A tyrosine on a helical face of deoxyribose-phosphate aldolase marks the site considered here, with leucines and a valine nearby and charged side chains around them. The binder is a 65-residue miniprotein. All structures and effects described are predictions from a structural model, plausible but not verified by experiment.

Target sequence: MIDHTLLKPNATEDDIRKLCEEAKKYGFASVCVNPAYVALASKLLRGTGVKVCTVVGFPLGATTTTTKVIETRDAIANGATEIDMVINVGALKSGNNALVKRDIEEVVEAARGRAIVKVILETSLLTDEEKVRACLLSKYAGAHFVKTATGFGPGGATVEDVALMRKTVGNEMGVKASGGIRDLKTARAMIDAGATRIGASASVAIVTGSNITKSDY

Starting binder sequence: MSSIYTSNDALRLLRRLRRLGVVDEEEFEIFFDDIVNSAGNDPERLDYLYKLLKSMMEKYEKKNQ

Predicted structure:
Amino acid sequence: MIDHTLLKPNATEDDIRKLCEEAKKYGFASVCVNPAYVALASKLLRGTGVKVCTVVGFPLGATTTTTKVIETRDAIANGATEIDMVINVGALKSGNNALVKRDIEEVVEAARGRAIVKVILETSLLTDEEKVRACLLSKYAGAHFVKTATGFGPGGATVEDVALMRKTVGNEMGVKASGGIRDLKTARAMIDAGATRIGASASVAIVTGSNITKSDY
Amino acid sequence: MSSIYTSNDALRLLRRLRRLGVVDEEEFEIFFDDIVNSAGNDPERLDYLYKLLKSMMEKYEKKNQ
């Protein structure tokens, strides 16, 4: 249930090869990489059961609906089967529920039958009311998961946010906790609060019981 | 009960009313927007909206007995 993540702008091809080897070794659910590395990860993981996840409208969520759709189609063509898109935070705060929902609906439609869609809320920028509203918009737009953080915002996942997101979306939709999850204790707390997927760069430390005091994600 | 739980019940009922032809697409969007804006913020309005949607369903069911 771990999406083994490397989204740093300075990641090299060798970093991606290592990421993929670790995901195969420990049986992680996916690797999560920037769009430029989807084809490489897909090639390296072909036939292994490890999925390729990438990001759309990332990290700001502030691009156009059309651009998010194009990114989604391109990622899928290159072998992605999981799409983590970022909600339009500014539209949500503006009360423009129609635009927020349309962004998600269009990405879901572009991915239909080929990839699951997770919606990153960037919870550290939102009030509790905005988290609830974003979750409902995501659910009724047809997304498969709601997800906490990009890893590039001011804060990471919290147990309180995961619990609120789970309560809001019910038991049938996925919840992904991401951002600042560096050890097994924290990962288990997120699962107990309702997460069904964990996004982490420290994934090996999590599953081997090692502690890491820093990670980028 | 928290207004969050009521919001899902209201939205499920709203979708059913659209499917049955009781609300049209314009009405659906107005109700949908009102529910999601109320869900984490205004429990009294959400309860009102839920009860209104239930009343519309009950009226439909009586007409189609």
């Amino acid at each position: 249930m771990i999406d083994h993540t490397l989204l740093k702008p300075n990641a090299t091809e060798d970093d991606i090869r290592k990421l993929c080897e670790e995901a195969k070794k420990y049986g992680f659910a996916s690797v999560c990489v920037n769009p430029a590395y989807v084809a490489l990860a897909s090639k390296l993981l072909r036939g292994t059961g490890v999925k390729v996840c990438t990001v759309v409208g990332f990290p700001l969520g502030a691009t156009t609906t059309t651009t998010k759709v194009i990114e989604t189609r391109d990622a899928i063509a290159n072998g992605a089967t999981e799409i983590d898109m970022v909600i339009n935070v500014g539209a949500l705060k503006s009360g423009n529920n129609a635009l927020v929902k349309r962004d998600i609906e269009e990405v879901v439609e572009a991915a239909r039958g080929r990839a699951i869609v997770k919606v990153i809320l960037e919870t550290s920028l939102l009030t509790d009311e905005e988290k609830v509203r974003a979750c409902l918009l995501s659910k009724y737009a047809g997304a498969h998961f709601v997800k906490t953080a990009t890893g590039f915002g001011p804060g990471g996942a919290t147990v309180e946010d995961v619990a609120l997101m789970r309560k809001t979306v019910g038991n049938e939709m996925g919840v992904k906790a991401s951002g600042g999850i560096r050890d097994l204790k924290t990962a288990r707390a997120m699962i107990d609060a309702g997460a069904t997927r964990i996004g982490a760069s420290a994934s090996v430390a999590i599953v081997t019981g090692s502690n890491i005091t820093k990670s980028d994600y | 009960m928290s207004s969050i739980y009521t919001s899902n019940d209201a939205l499920r009922l709203l979708r059913r009313l659209r499917r049955l032809g009781v609300v049209d697409e314009e009405e659906f969007e107005i109700f949908f927007d009102d529910i999601v804006n109320s869900a984490g913020n205004d429990p009294e309005r959400l309860d009102y909206l839920y009860k209104l949607l239930k009343s519309m369903m009950e009226k439909y069911e009586k007409k189609n007995q």

Target residues discussed here are numbered 97 and above, and lower numbers belong to the binder. On the binder's first helix, I4 and Y5 rest against target K167, L11 meets L136 and Y140, and N8 hydrogen-bonds to K139, Y140 and the backbone of T168. On the second, F32 lies against K101, L137 and Y140, V36 meets R133 and L136, and D33 and N37 hydrogen-bond to N97. Each variant is compared with its parent, the best design up to that point.

If D33→S is introduced, predicted binding improves. Serine keeps the hydrogen bond to target N97, so a small neutral group appears to suffice, although the contacts do not explain the gain. This variant becomes the parent.

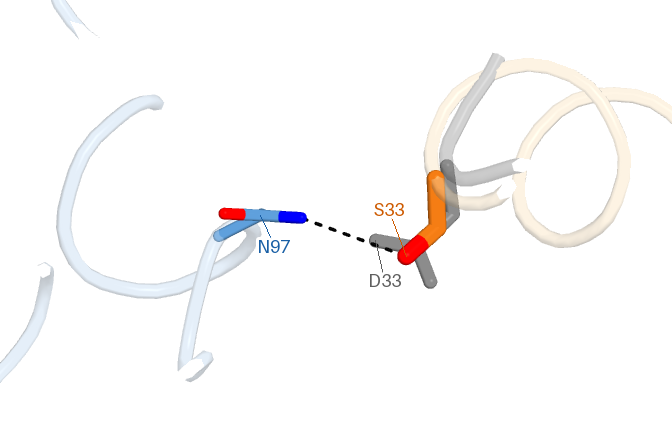
D33→S beside target N97, with the old side chain in gray, the new one in orange and target residues in blue. Dashes in these pictures mark polar contacts in a single prediction; the text goes by what most predictions agree on, which may be fewer bonds.

The binder carrying S7→F/N8→L/G40→Y is predicted to fall far short of the parent. The model finds no reliable placement for it. S7 and G40 only graze the target in the parent, whereas leucine cannot reproduce the side-chain hydrogen bonds of N8. That loss is a plausible cause, but the three mutations are not separated.

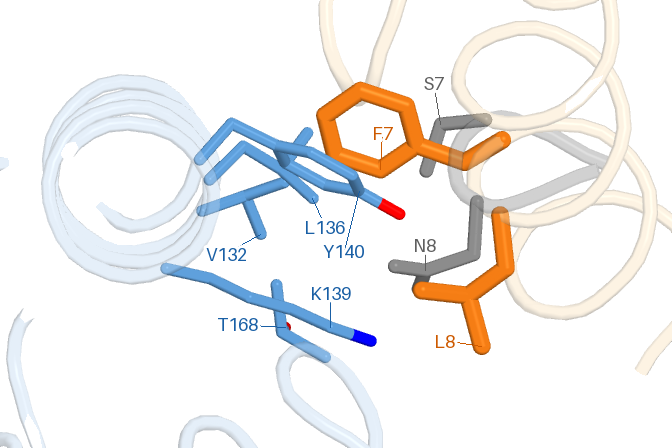
S7→F and N8→L, overlaid on the parent's pose, near target L136, K139, Y140 and T168.

With F32→M/S38→A/G40→Y applied, binding is expected to be greatly reduced. The docking is again uncertain. S38 has no steady target contact to lose, while methionine replaces the ring lying against K101, L137 and Y140 with a flexible chain, which may fill that space less well.

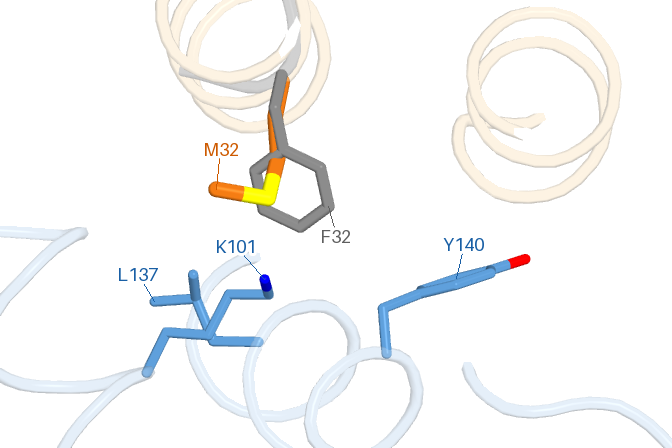
F32→M, overlaid on the parent's pose, with target K101, L137 and Y140.

R12→F gives a binder modelled as far looser than the parent. The mutation removes a positive charge near target K139, which might seem helpful, but phenylalanine finds no lasting contact and binder L11 loses its contact with L136. The ring may disturb how the first helix sits.

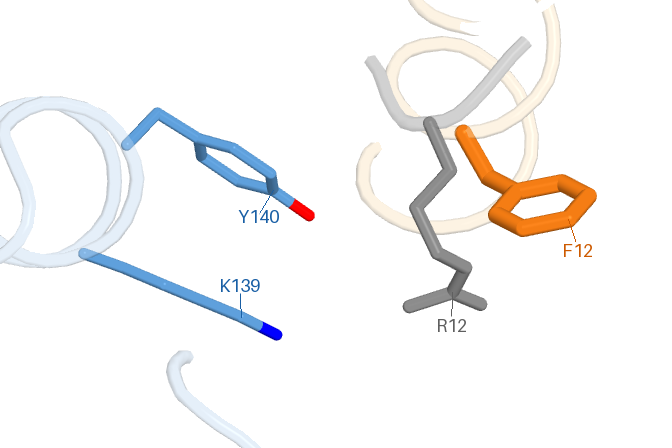
R12→F beside target K139 and Y140.

If V36→K is introduced, predicted binding is severely impaired. No dependable complex emerges. Valine fits against target R133 and L136, and lysine probably brings too much length, along with a positive charge beside the arginine.

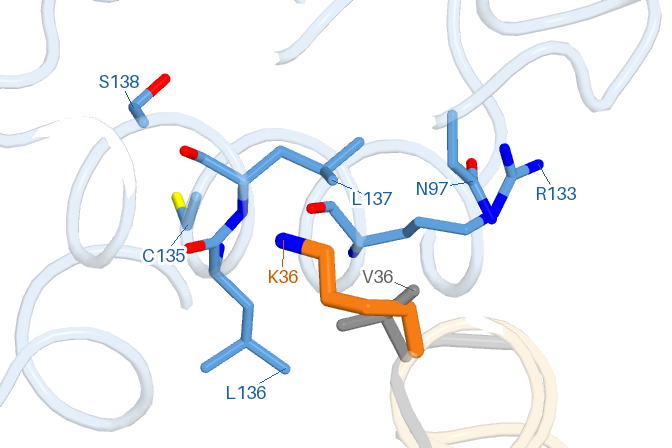
V36→K, overlaid on the parent's pose, among target N97, R133, L136 and L137.

The binder carrying R12→K/G40→Y is predicted to outperform the parent by a wide margin. Where glycine only brushes the target, Y40 extends from the loop across D128, E129 and V132. K12 remains near the like charge of K139 but now lies against Y140. Binder E29 also gains a salt bridge to K101, while N41 draws back from E129. The added tyrosine surface is an appealing explanation, and suggests that the two earlier G40→Y variants suffer from their other mutations, but its share cannot be separated from that of K12. Both are carried forward.

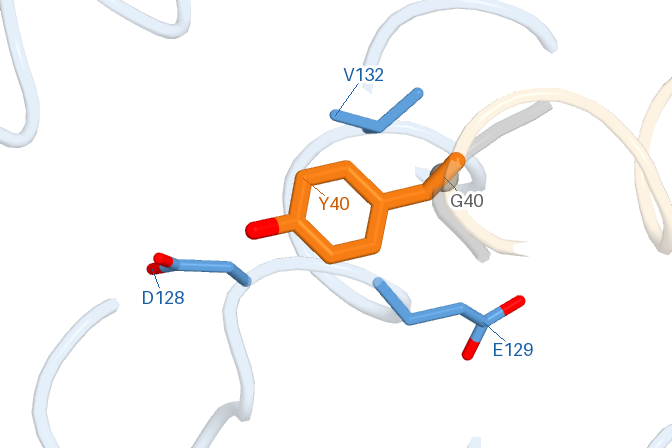
G40→Y with target D128, E129 and V132.

With L11→G/N37→D/Y40→F applied, binding is expected to drop sharply. The binder has no well-defined position. Glycine removes the side chain covering L136 and Y140 and may destabilize the helix, aspartate alters a hydrogen-bonding partner of N97, and phenylalanine lacks the tyrosine hydroxyl. Any of these could contribute.

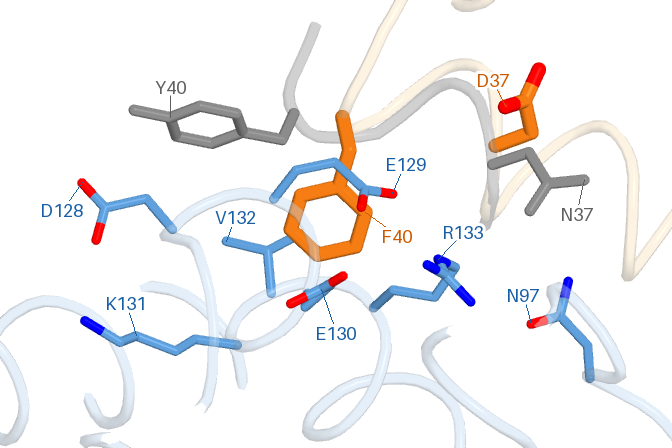
N37→D and Y40→F, overlaid on the parent's pose, near target N97, D128, E129 and V132.

Y40→P yields a binder computed to be much looser than the parent. Proline touches E129, V132 and R133 but does not reach D128, and binder V36 shifts from L136 to L137. The shorter reach and constrained backbone probably both matter.

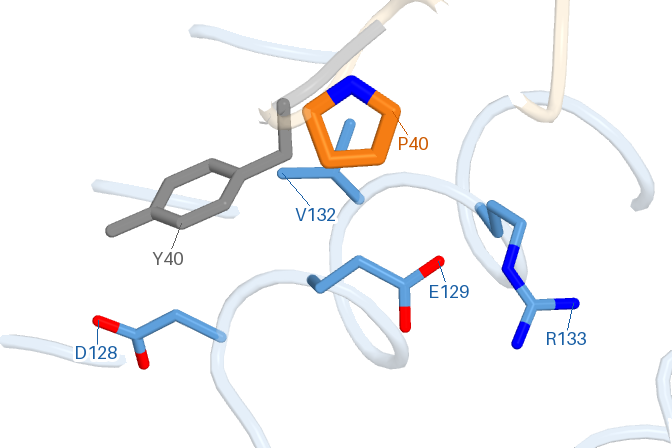
Y40→P with target D128, E129, V132 and R133.

If I4→Y is introduced, predicted binding weakens. Tyrosine keeps contact with V132 and K167 but exchanges T168 for L164. Binder Y5 loses its contact with K167 and the E29–K101 salt bridge disappears, suggesting that the larger side chain displaces the binder somewhat.

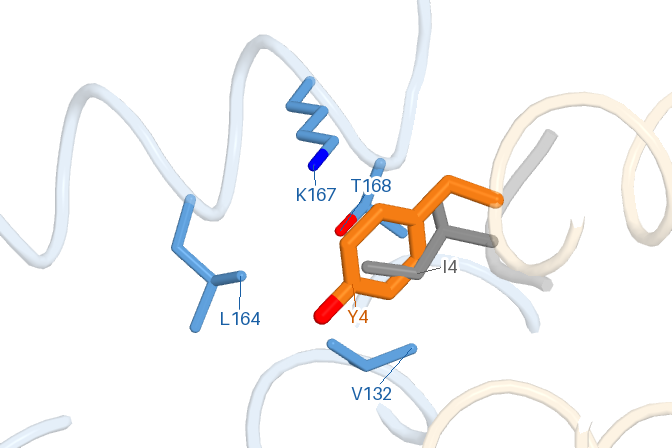
I4→Y among target V132, L164, K167 and T168.

The binder carrying K12→Y is predicted to underperform the parent. The like-charge pairing with K139 is gone, but tyrosine only skims Y140, against which lysine rests. As with phenylalanine, a ring seems poorly suited to this position.

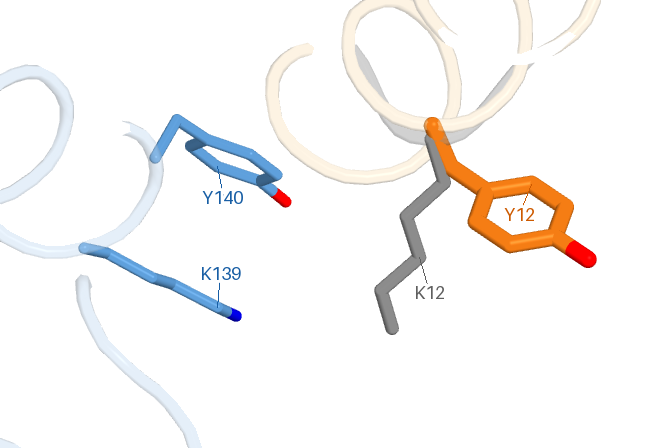
K12→Y beside target K139 and Y140.

With M1→F/V36→Y applied, binding is expected to be much weaker. The model cannot settle on a pose. M1 meets K167 from the end of the chain, where there may be room to adjust, whereas V36 lies within the interface. Crowding against R133 and L136 would fit both this result and that of V36→K, although M1→F may contribute.

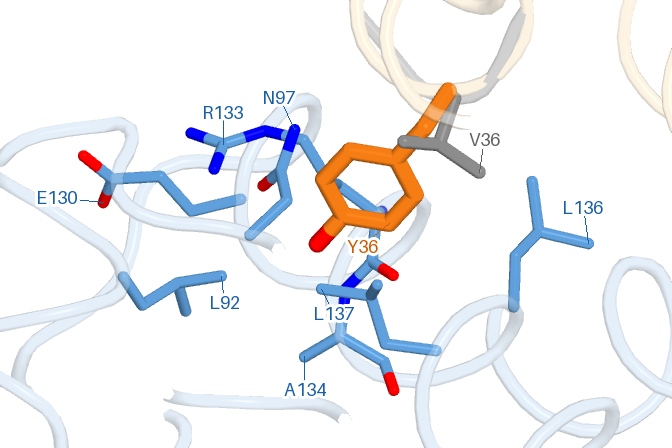
V36→Y, overlaid on the parent's pose, among target N97, R133, L136 and L137.

E29→Q/F32→Y gives a binder modelled as far looser than the parent. Although both mutations are conservative, the placement becomes unreliable. Glutamine cannot form the salt bridge to K101, and tyrosine adds a hydroxyl to a ring lying against L137 and Y140, where a polar group may be hard to accommodate.

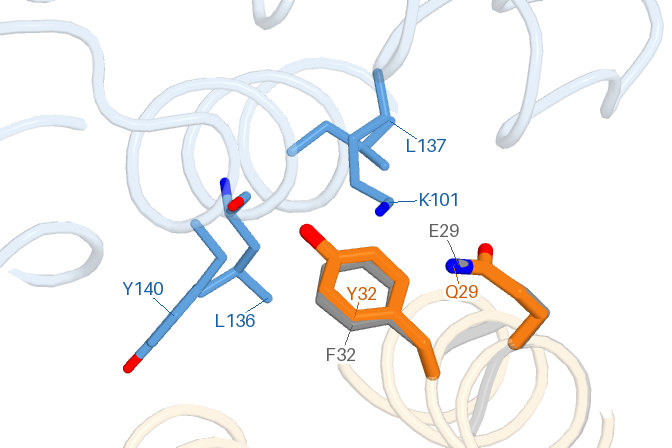
E29→Q and F32→Y, overlaid on the parent's pose, with target K101, L136, L137 and Y140.

If K12→L/E29→F/N41→T is introduced, predicted binding is impaired. Leucine keeps contact with Y140, threonine settles against E129, and F29 trades the K101 salt bridge for contact with N97 and A98. Binder S33 meanwhile loses its hydrogen bond to N97. The new packing apparently does not repay the lost polar interactions.

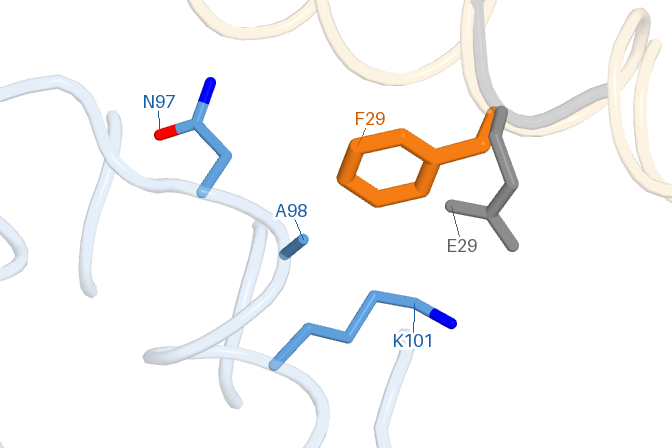
E29→F with target N97, A98 and K101.

The binder carrying Y5→F/L11→E/Y40→V is predicted to fall well below the parent. No trustworthy arrangement is found. Glutamate puts a charge where leucine covers L136 and Y140, valine shortens the reach of position 40, and phenylalanine removes a hydroxyl near K167. The first two seem the likelier causes, though neither is tested alone.

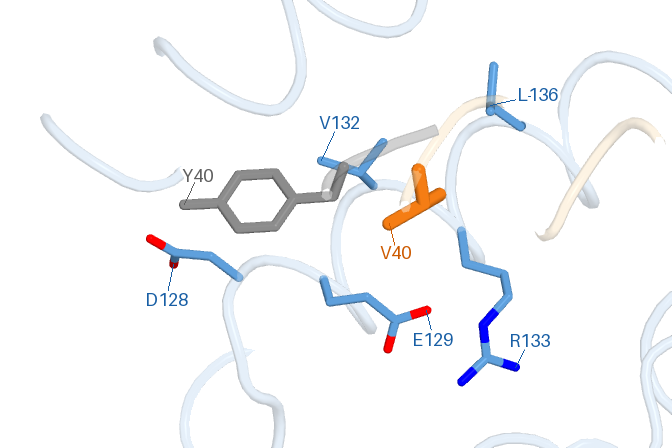
Y40→V, overlaid on the parent's pose, near target D128, E129, V132 and R133.

With M1→S/R15→N/F28→Y applied, binding is expected to be enhanced. S1 hydrogen-bonds to K167, replacing the packing contact of methionine. N15 makes less contact with Y140 than arginine does, and Y28, like the phenylalanine it replaces, only grazes K101. The new hydrogen bond and the removal of a positive charge near a lysine-rich surface may both help. The E29–K101 salt bridge is lost, so it appears dispensable. All three mutations enter the parent.

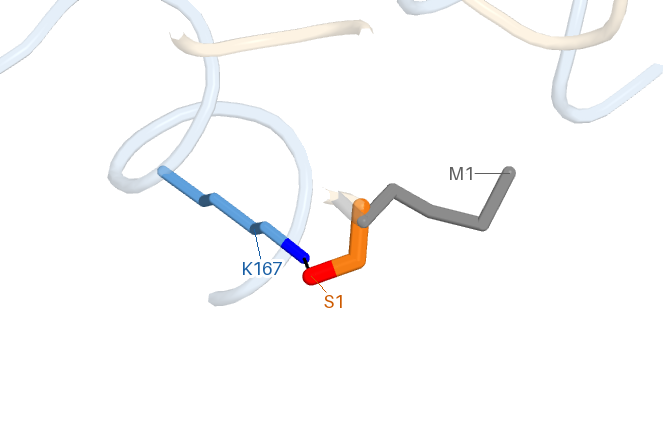
M1→S beside target K167.

N8→I/K12→E yields a binder computed to be looser than the parent. E12 lies against Y140 and hydrogen-bonds to it, with no like-charge pairing at K139. Isoleucine, however, loses all the hydrogen bonds of N8 and only brushes L136, K139, Y140 and T168. That loss probably outweighs any benefit from glutamate.

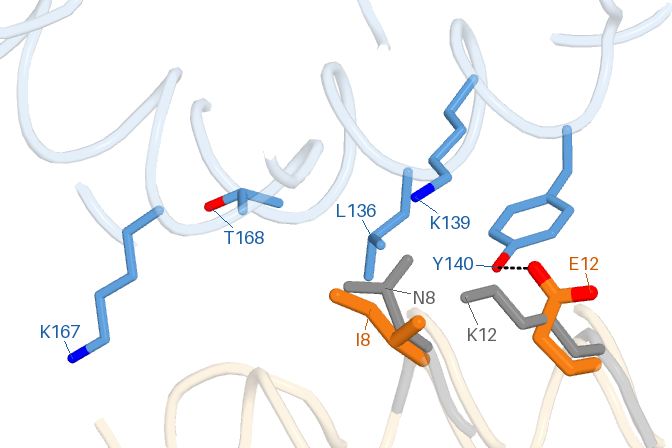
N8→I and K12→E with target L136, K139, Y140 and T168.

If Y40→P is introduced into this newer parent, predicted binding is again severely impaired. Proline retains E129 and V132 but misses D128, supporting the inference that this position benefits from tyrosine's reach or from a less constrained loop.

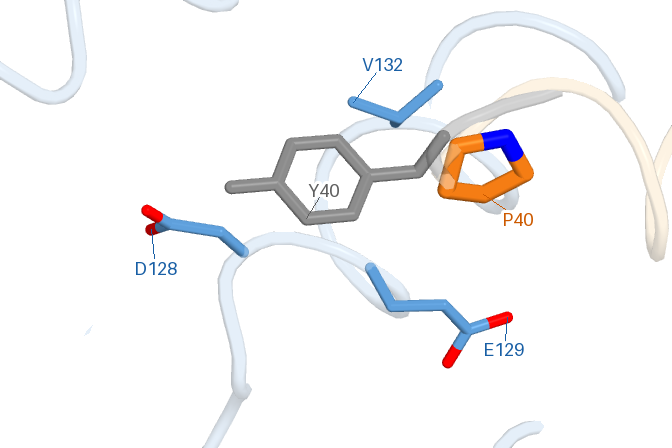
Y40→P with target D128, E129 and V132.

The best design overall carries M1→S/R12→K/R15→N/F28→Y/D33→S/G40→Y. It is predicted to bind far better than the starting binder, and its modelled interface is well defined.

Final binder sequence: SSSIYTSNDALKLLNRLRRLGVVDEEEYEIFFSDIVNSAYNDPERLDYLYKLLKSMMEKYEKKNQ

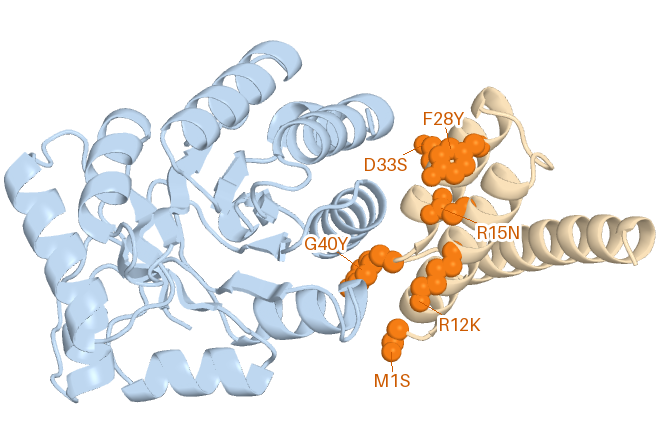
The final complex, with the target in pale blue, the binder in pale orange and side chains that differ from the start as orange spheres.

For this target, the predictions favor a closely fitted nonpolar center, with binder L11, F32 and V36 covering target L136, L137 and Y140, and I4 against V132 and T168. Position 36 appears to need a compact side chain, and isoleucine is preferred to tyrosine at 4. The evidence for L11 and F32 is less direct, since they change only alongside other residues. In the loop, tyrosine at 40 is favored for spanning D128, E129 and V132.

Around this center, the predictions favor neutral hydrogen-bonding groups: N8 toward K139, Y140 and T168, S33 and N37 toward N97, and possibly S1 toward K167. Lysine is acceptable at 12 despite the nearby K139. The changes to avoid, on this modelling, are rings at 12, proline at 40, charge or extra bulk in the center and, more tentatively, a nonpolar side chain at 8.